Designing a minibinder against an ArsR/SmtB family transcription factor from Micromonosporaceae

Target sequence: MSRLTSPAEAGPNAAARWDATDDTDAVRIASMCKALGDPVRLRMLTTMATRGQVCVCDLVNASDLSGPTISYHLKVLREAGLVNCQRRGTWVYYWLMPTAVDQLAQCLAAVSARRAR

Starting minibinder: MKTKEEIIAELKKETDPKELGNLFAQLWIITKKEGNEELFDKVLKEVAKQHGYDEIELLDFKAAYDAPGNAEVKALEAA

Predicted starting complex, target first:
């Protein structure tokens, strides 16, 4: 049984040309880094880690940010896969996705280990 | 304070999230006094279409104004 993928972007395996994470992991990790490249979103993530679950009301009480601003930041975290949420009646509760955070942490740890110390 | 109609007109033009938050806090105070949550929800949905907010964002957004610690609401009520 021959499983030939028809490459839409011809050429050799791009990941094999770099001394790095494969291409899929790099895209996902870069996406998570972009989402955490804001101090508000980083504080939201650490708040979720500390409390387990938060809702918008918790984040309003912890900050002077507007509702739309908080909602926007939560969307960015959600779309990056760093948080998950569940609707409970008229409210939405958020929590950290530990597998995503662990993947990012493992990437940074691997970079640190490779610097030959 | 602006009238309800002035606030709604401004909401339809505003793009800055901080100013949107302040305008929605003003509308929330008025609609709550009138017992007219339906109007607040209608305006929120209209503005959400302009900004591309999803359903989750709308629920989070409304919950912010129900929060007892909402600083924008508290500041407006103190004035």
């Amino acid at each position: 049984m021959s499983r030939l993928t028809s490459p839409a972007e011809a050429g050799p395996n791009a990941a094999a040309r770099w001394d790095a994470t494969d291409d899929t992991d790099a895209v996902r990790i870069a996406s998570m880094c972009k989402a955490l490249g804001d101090p508000v979103r980083l504080r939201m993530l650490t708040t979720m880690a500390t409390r387990g679950q938060v809702c918008v009301c918790d984040l309003v009480n912890a900050s002077d940010l507007s509702g739309p601003t908080i909602s926007y930041h939560l969307k960015v975290l959600r779309e990056a896969g760093l948080v998950n949420c569940q609707r409970r009646g008229t409210w939405v509760y958020y929590w950290l996705m530990p597998t995503a955070v662990d993947q990012l942490a493992q990437c940074l740890a691997a970079v640190s280990a490779r610097r030959a110390r | 304070m602006k009238t309800k109609e002035e606030i709604i007109a401004e909401l339809k033009k505003e793009t800055d999230p901080k100013e949107l938050g302040n305008l929605f806090a003003q509308l929330w105070i008025i609609t709550k006094k009138e017992g007219n949550e339906e109007l607040f929800d209608k305006v929120l949905k209209e503005v959400a279409k302009q900004h591309g907010y999803d359903e989750i964002e709308l629920l989070d957004f409304k919950a912010a104004y129900d929060a007892p610690g909402n600083a924008e609401v508290k500041a407006l009520e103190a004035a």

Everything said here about structure and binding comes from computed predictions, not from measurements.

1. The first design made the change K18E in the binder's second helix. The starting template had no reliable placement on the target, so Lys18 had no known partners. The charge reversal was predicted to be neutral. The placement remained uncertain, and the template was kept.

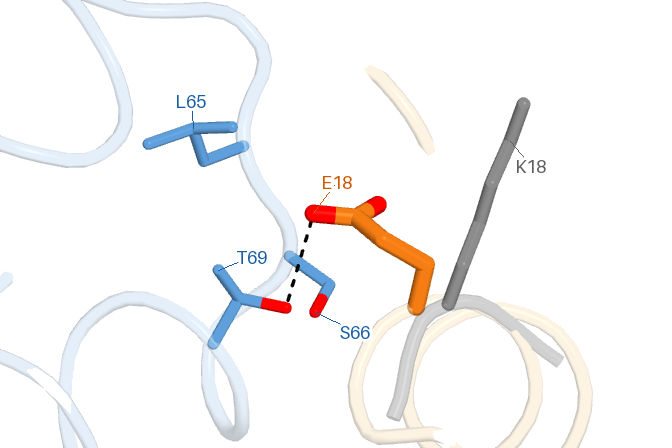
K18E near target Leu65, Ser66 and Thr69, with the old side chain gray, the new one orange and target residues blue. Dashes in these pictures mark polar contacts in a single prediction; the text follows the consensus of the predictions, so the two can differ.

2. L59D and Y65F altered the fourth helix, where neither old residue had assignable contacts. The design scored below the template and was set aside. It too lacked a settled position, so no contacts explained the difference.

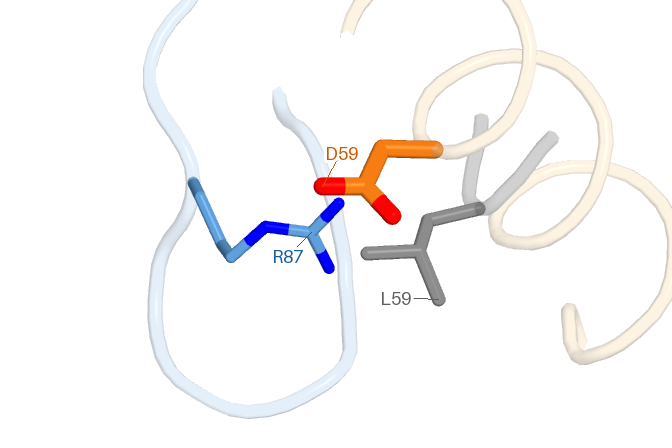
L59D near target Arg87, with the old binder laid onto the new pose.

3. K18E returned alongside E57Q in the fourth helix, again with no known contacts for the old residues. Predicted affinity was higher, and this design became the template. Binder Glu18 now lay against target Leu65 and Ser66, hydrogen bonding to the Ser66 backbone and to the Ser66 and Thr69 side chains. Binder Gln57 rested on target Lys75. A carboxylate suits such a cluster of hydrogen bond donors, but K18E alone had been neutral, so the gain apparently required E57Q, by itself or in combination.

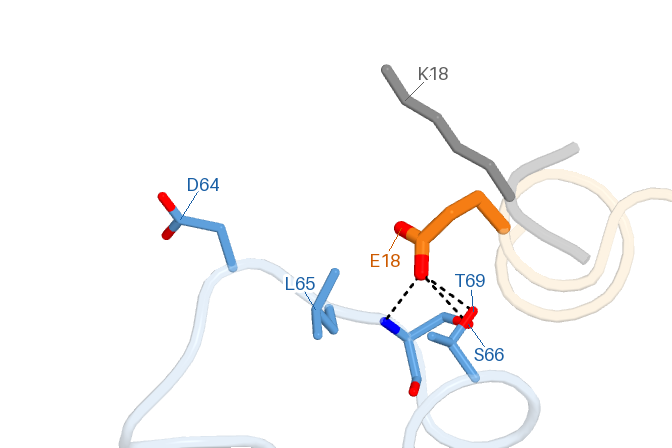
K18E beside target Asp64, Leu65, Ser66 and Thr69.

4. E18L and G21L placed two leucines in the second helix. Binder Glu18 had bonded to target Ser66 and Thr69, while Gly21 had grazed target Ser66 and Pro68. The design scored far below the template and could not be placed reliably. Leucine cannot replace the glutamate's hydrogen bonds and needs more room than glycine, so either change could have been responsible.

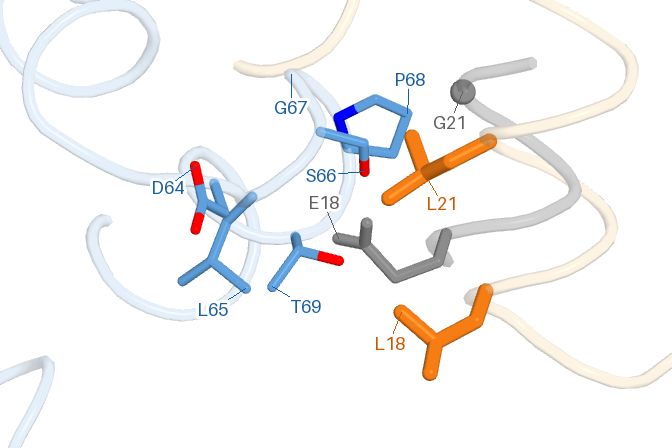
E18L and G21L near target Ser66, Pro68 and Thr69, with the variant laid onto the earlier design's pose.

5. Q57F replaced the binder glutamine that rested on target Lys75. The change was predicted to be strongly deleterious, and the binding position became uncertain. A rigid, nonpolar ring may have fitted poorly beside this charged part of the target helix.

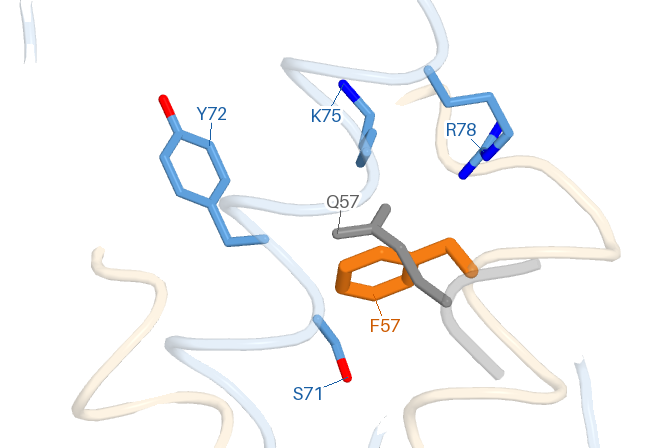
Q57F near target Ser71, Tyr72, Lys75 and Arg78.

6. D60L, A63Y and Y65V were combined in the fourth helix. Binder Asp60 had touched target Val56 and hydrogen bonded to target Ser71 and Tyr94. Binder Ala63 had brushed target Thr90 and Trp91, and binder Tyr65 had just reached target Pro68. Predicted affinity was much lower, with no dependable arrangement of the complex. Losing the aspartate's bonds was a plausible cause, though the three changes could not be separated.

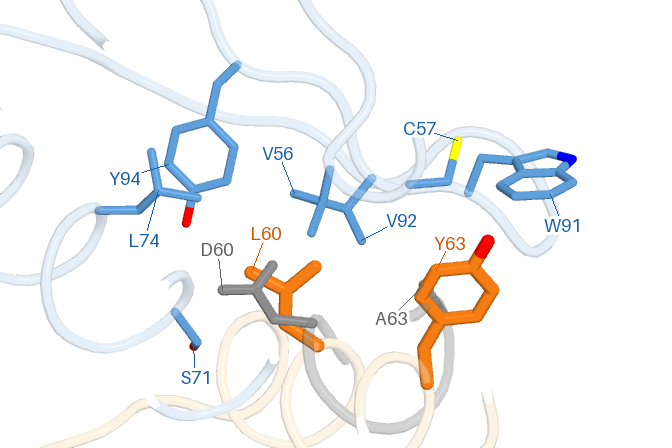
D60L and A63Y near target Val56, Ser71, Trp91 and Tyr94.

7. G21R put a long, charged side chain where binder Gly21 had lightly touched target Ser66 and Pro68. This design scored far below the template and had no settled position. The binder helix probably passed too close to the target here to accommodate arginine.

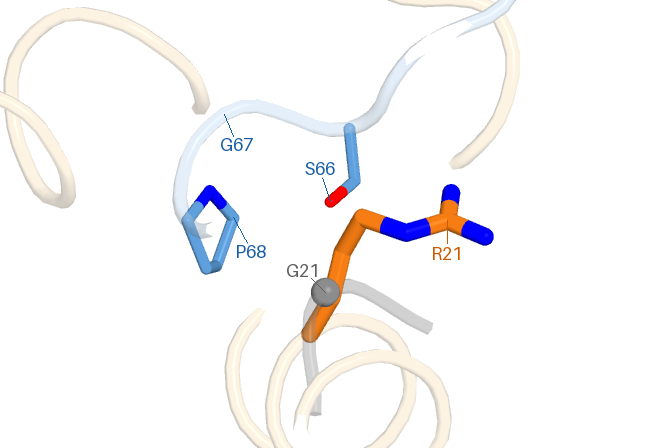
G21R near target Ser66, Gly67 and Pro68.

8. G21I was paired with F61H. Binder Gly21 had sat at the edge of target Ser66 and Pro68, and binder Phe61, in the fourth helix, had leaned on target Pro68 and Ser71. The pair was predicted to be deleterious, leaving the placement in doubt. Isoleucine may have crowded the target, or the smaller, more polar histidine may have covered the proline less well.

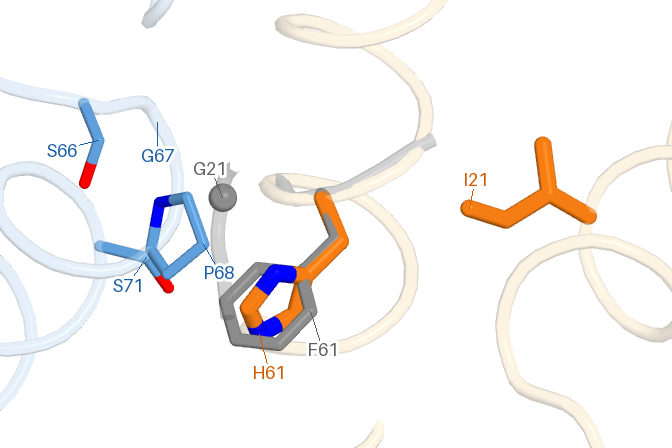
F61H and G21I near target Ser66, Gly67, Pro68 and Ser71.

9. L59N changed the binder leucine that lay against Arg87 and Val92 on the target's strands. Predicted affinity was lower, and no reliable contacts remained. Leucine can pack against both valine and the hydrocarbon stem of arginine, which a short, polar asparagine presumably did less well.

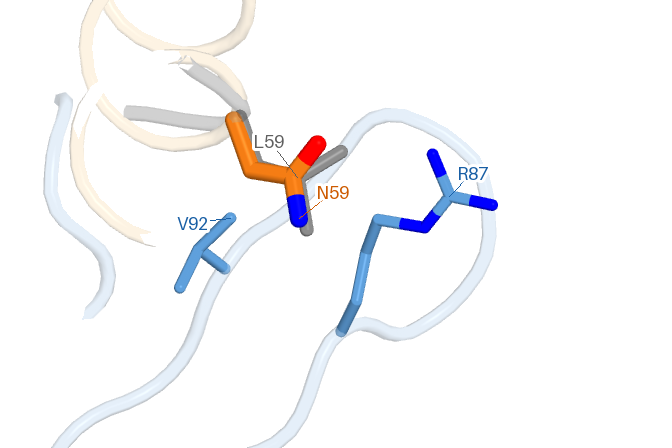
L59N near target Arg87 and Val92.

10. L59D came with the loop change N70S. Binder Leu59 had covered target Arg87 and Val92, whereas binder Asn70 had made only glancing contact with target Asn61. The design scored below the template, without a clear placement. Aspartate might have paired with the arginine, but the result, like that for L59N, suggested a preference for nonpolar packing. A contribution from N70S could not be excluded.

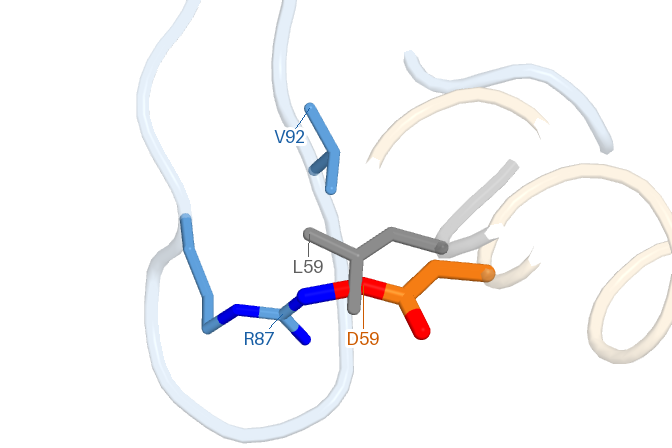
L59D near target Arg87 and Val92.

11. Q57Y put tyrosine in place of the binder glutamine against target Lys75. Predicted affinity was much lower, and the position on the target was unresolved. The added hydroxyl did no evident good relative to phenylalanine, suggesting that the large ring itself was unsuitable.

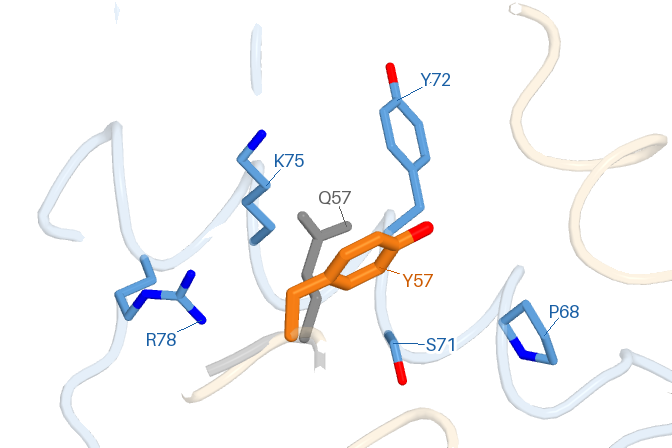
Q57Y near target Ser71, Tyr72, Lys75 and Arg78.

12. Q57E restored the binder's original glutamate where glutamine had touched target Lys75, and A63R replaced the alanine skimming target Thr90 and Trp91. Together they were predicted to be deleterious, and the complex was no longer well defined. Glutamate might have been expected to attract the lysine, yet the outcome agreed with designs 1 and 3 in favoring glutamine. The contacts did not explain this, and the new arginine may also have mattered.

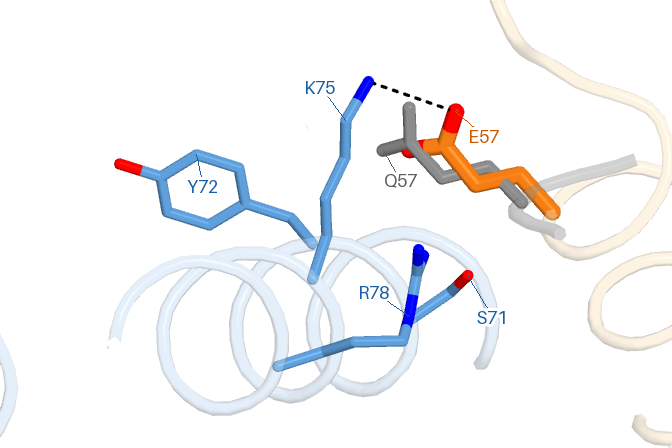
Q57E near target Ser71, Tyr72, Lys75 and Arg78.

13. A64R enlarged a fourth-helix residue that had only just touched target Val56. The design scored below the template and lacked a dependable position. A long, charged side chain was probably a poor match for this small nonpolar spot.

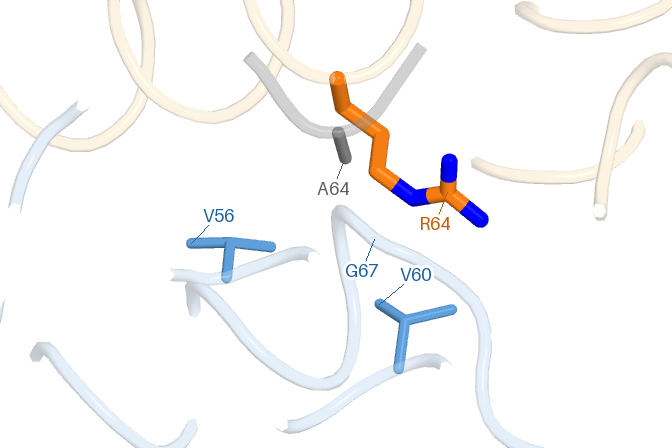
A64R near target Val56, Val60 and Gly67.

14. D60M and F61H changed neighboring binder residues. Asp60 had bonded to target Ser71 and Tyr94, and Phe61 had packed against target Pro68 and Ser71. The combination was predicted to be strongly deleterious, with no trustworthy placement. As in design 6, a nonpolar residue at position 60 gave up the aspartate's hydrogen bonds, although histidine may have shared in the loss.

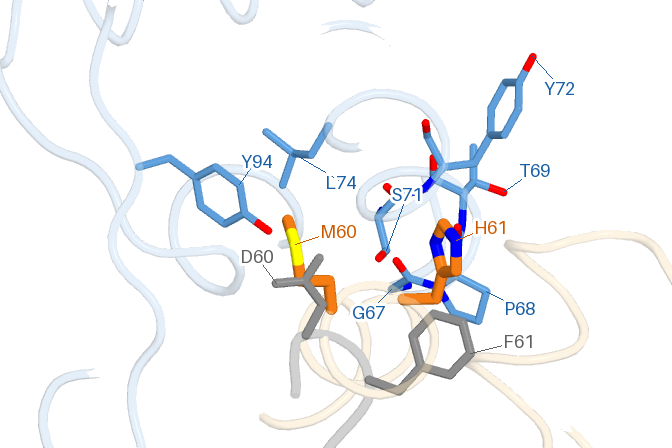
D60M and F61H near target Pro68, Ser71 and Tyr94, with the variant laid onto the earlier design's pose.

15. Q57K introduced a positive charge where binder Gln57 had met target Lys75. The design scored far below the template, and its contacts could not be assigned. Repulsion from the lysine was a reasonable inference. Charge could not be the whole story, since the aromatic replacements had also fared poorly and glutamate had shown no advantage.

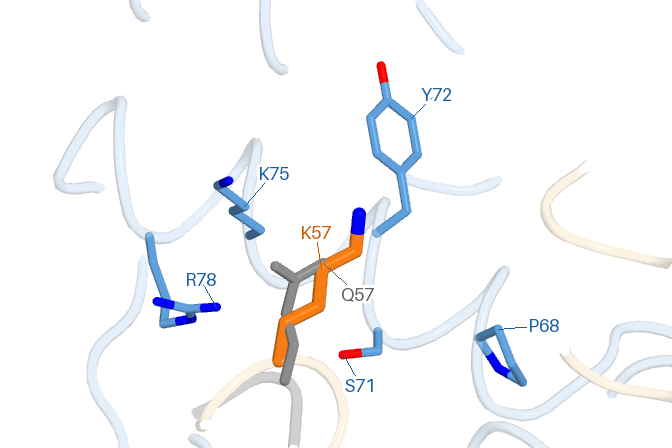
Q57K near target Tyr72, Lys75 and Arg78, with the variant laid onto the earlier design's pose.

16. D60N exchanged a carboxylate for an amide at the binder residue bonded to target Ser71 and Tyr94. Predicted affinity was lower, and the placement became unreliable. Because asparagine is nearly the same size, this single change suggested that the site preferred a charged acceptor for its hydroxyl groups.

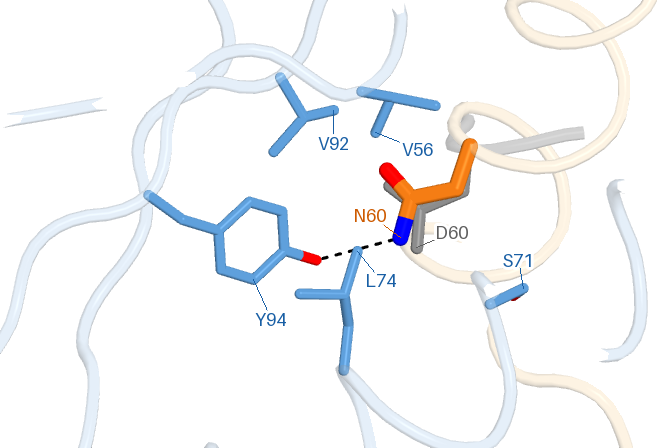
D60N near target Val56, Ser71 and Tyr94.

17. F61W was combined with E72Y in the fifth helix. Binder Phe61 had rested on target Pro68 and Ser71, and binder Glu72 on target Ser66. The design scored below the template and had no firm position. Both replacements added bulk at existing contacts, so either might have disturbed the fit.

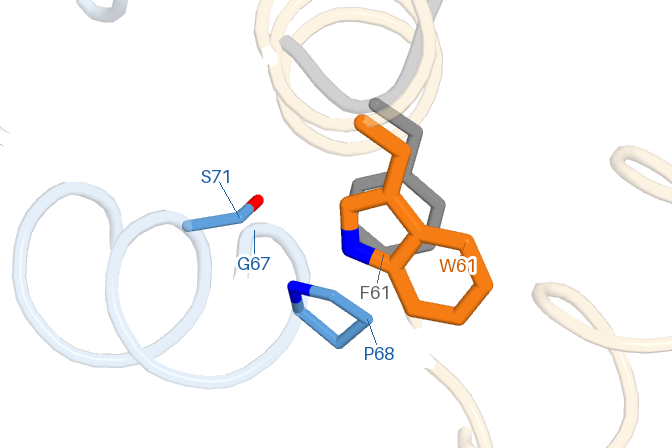
F61W near target Gly67, Pro68 and Ser71.

18. P17L altered the second helix, where binder Pro17 had touched target Pro68 and Thr69 and made a backbone hydrogen bond to target Ser66. The change was predicted to be strongly beneficial, and the design became the template. Leu17 kept those contacts and also reached target Tyr72. Elsewhere, binder Ile56 now packed against target Val92, and binder Ala63 against target Trp91. The longer nonpolar side chain probably covered the target helix better and helped seat the whole binder.

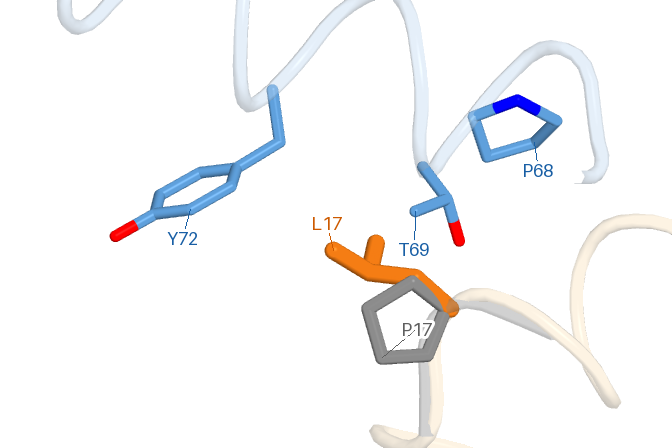
P17L beside target Pro68, Thr69 and Tyr72.

19. Y53F, A63S and D66Q were made together. Binder Tyr53, in a loop, had no persistent target contact, while Ala63 had packed against target Trp91 and Asp66 had grazed it. Predicted affinity was higher, and all three changes were kept. Ser63 touched target Trp91 and Val92 and hydrogen bonded to the Val92 backbone, whereas Phe53 and Gln66 had no lasting partners. Binder Asp54 gained a salt bridge to target Lys75, binder Phe24 reached target Pro68, and binder Phe61 reached target Gly67. Binder Ile56 and Leu59 lost contact with target Val92. A small hydroxyl able to bond to a strand backbone offered a plausible explanation, but A63S was never tested alone.

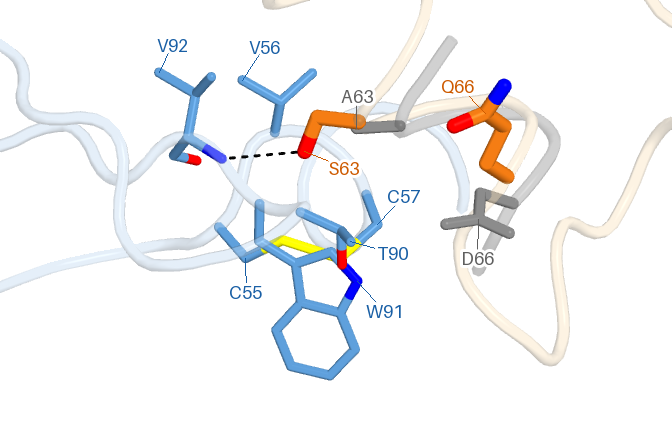
A63S and D66Q near target Cys57, Thr90, Trp91 and Val92.

Design 19 was the best overall. It carried P17L, K18E, Y53F, E57Q, A63S and D66Q, scored far above the starting binder and had a confidently predicted interface.

Final minibinder: MKTKEEIIAELKKETDLEELGNLFAQLWIITKKEGNEELFDKVLKEVAKQHGFDEIQLLDFKSAYQAPGNAEVKALEAA

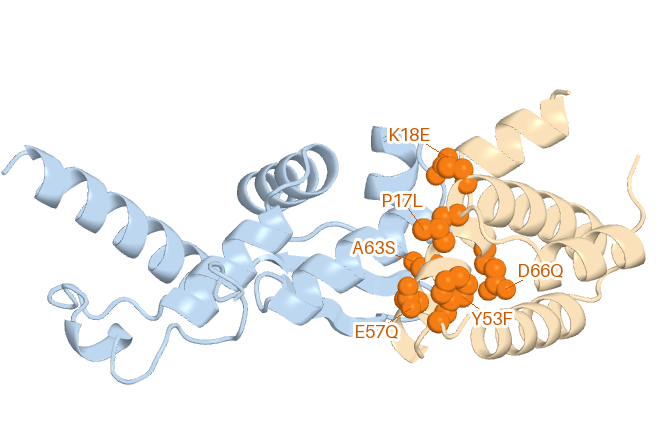
The final complex, with the target pale blue, the binder pale orange and side chains that differ from the start as orange spheres.

The predictions favored an interface built mainly on the binder's second and fourth helices. In the second, they favored leucine at position 17 against target Pro68, Thr69 and Tyr72, glutamate at 18 for target Ser66 and Thr69, and glycine at 21. In the fourth, they favored aspartate at 60 for target Ser71 and Tyr94, phenylalanine at 61 over target Pro68, and leucine at 59 against target Arg87. Small residues appeared to suit 63 and 64, with serine at 63 bonding to the target's Val92 backbone. Glutamine was preferred at 57, although it was not among the final contacts. In the final model, binder Asp54 also formed salt bridges with target Lys75 and Arg78, and the backbone of binder Gly69 and Ala71 bonded to target Asn61.

The predictions argued against long side chains at binder positions 21 and 64, aromatic rings or lysine at 57, short polar residues at 59, and loss of the carboxylate at 60. Overall, they favored acidic groups facing the target's hydroxyls, nonpolar cover around its Pro68, and little bulk where the two proteins came close.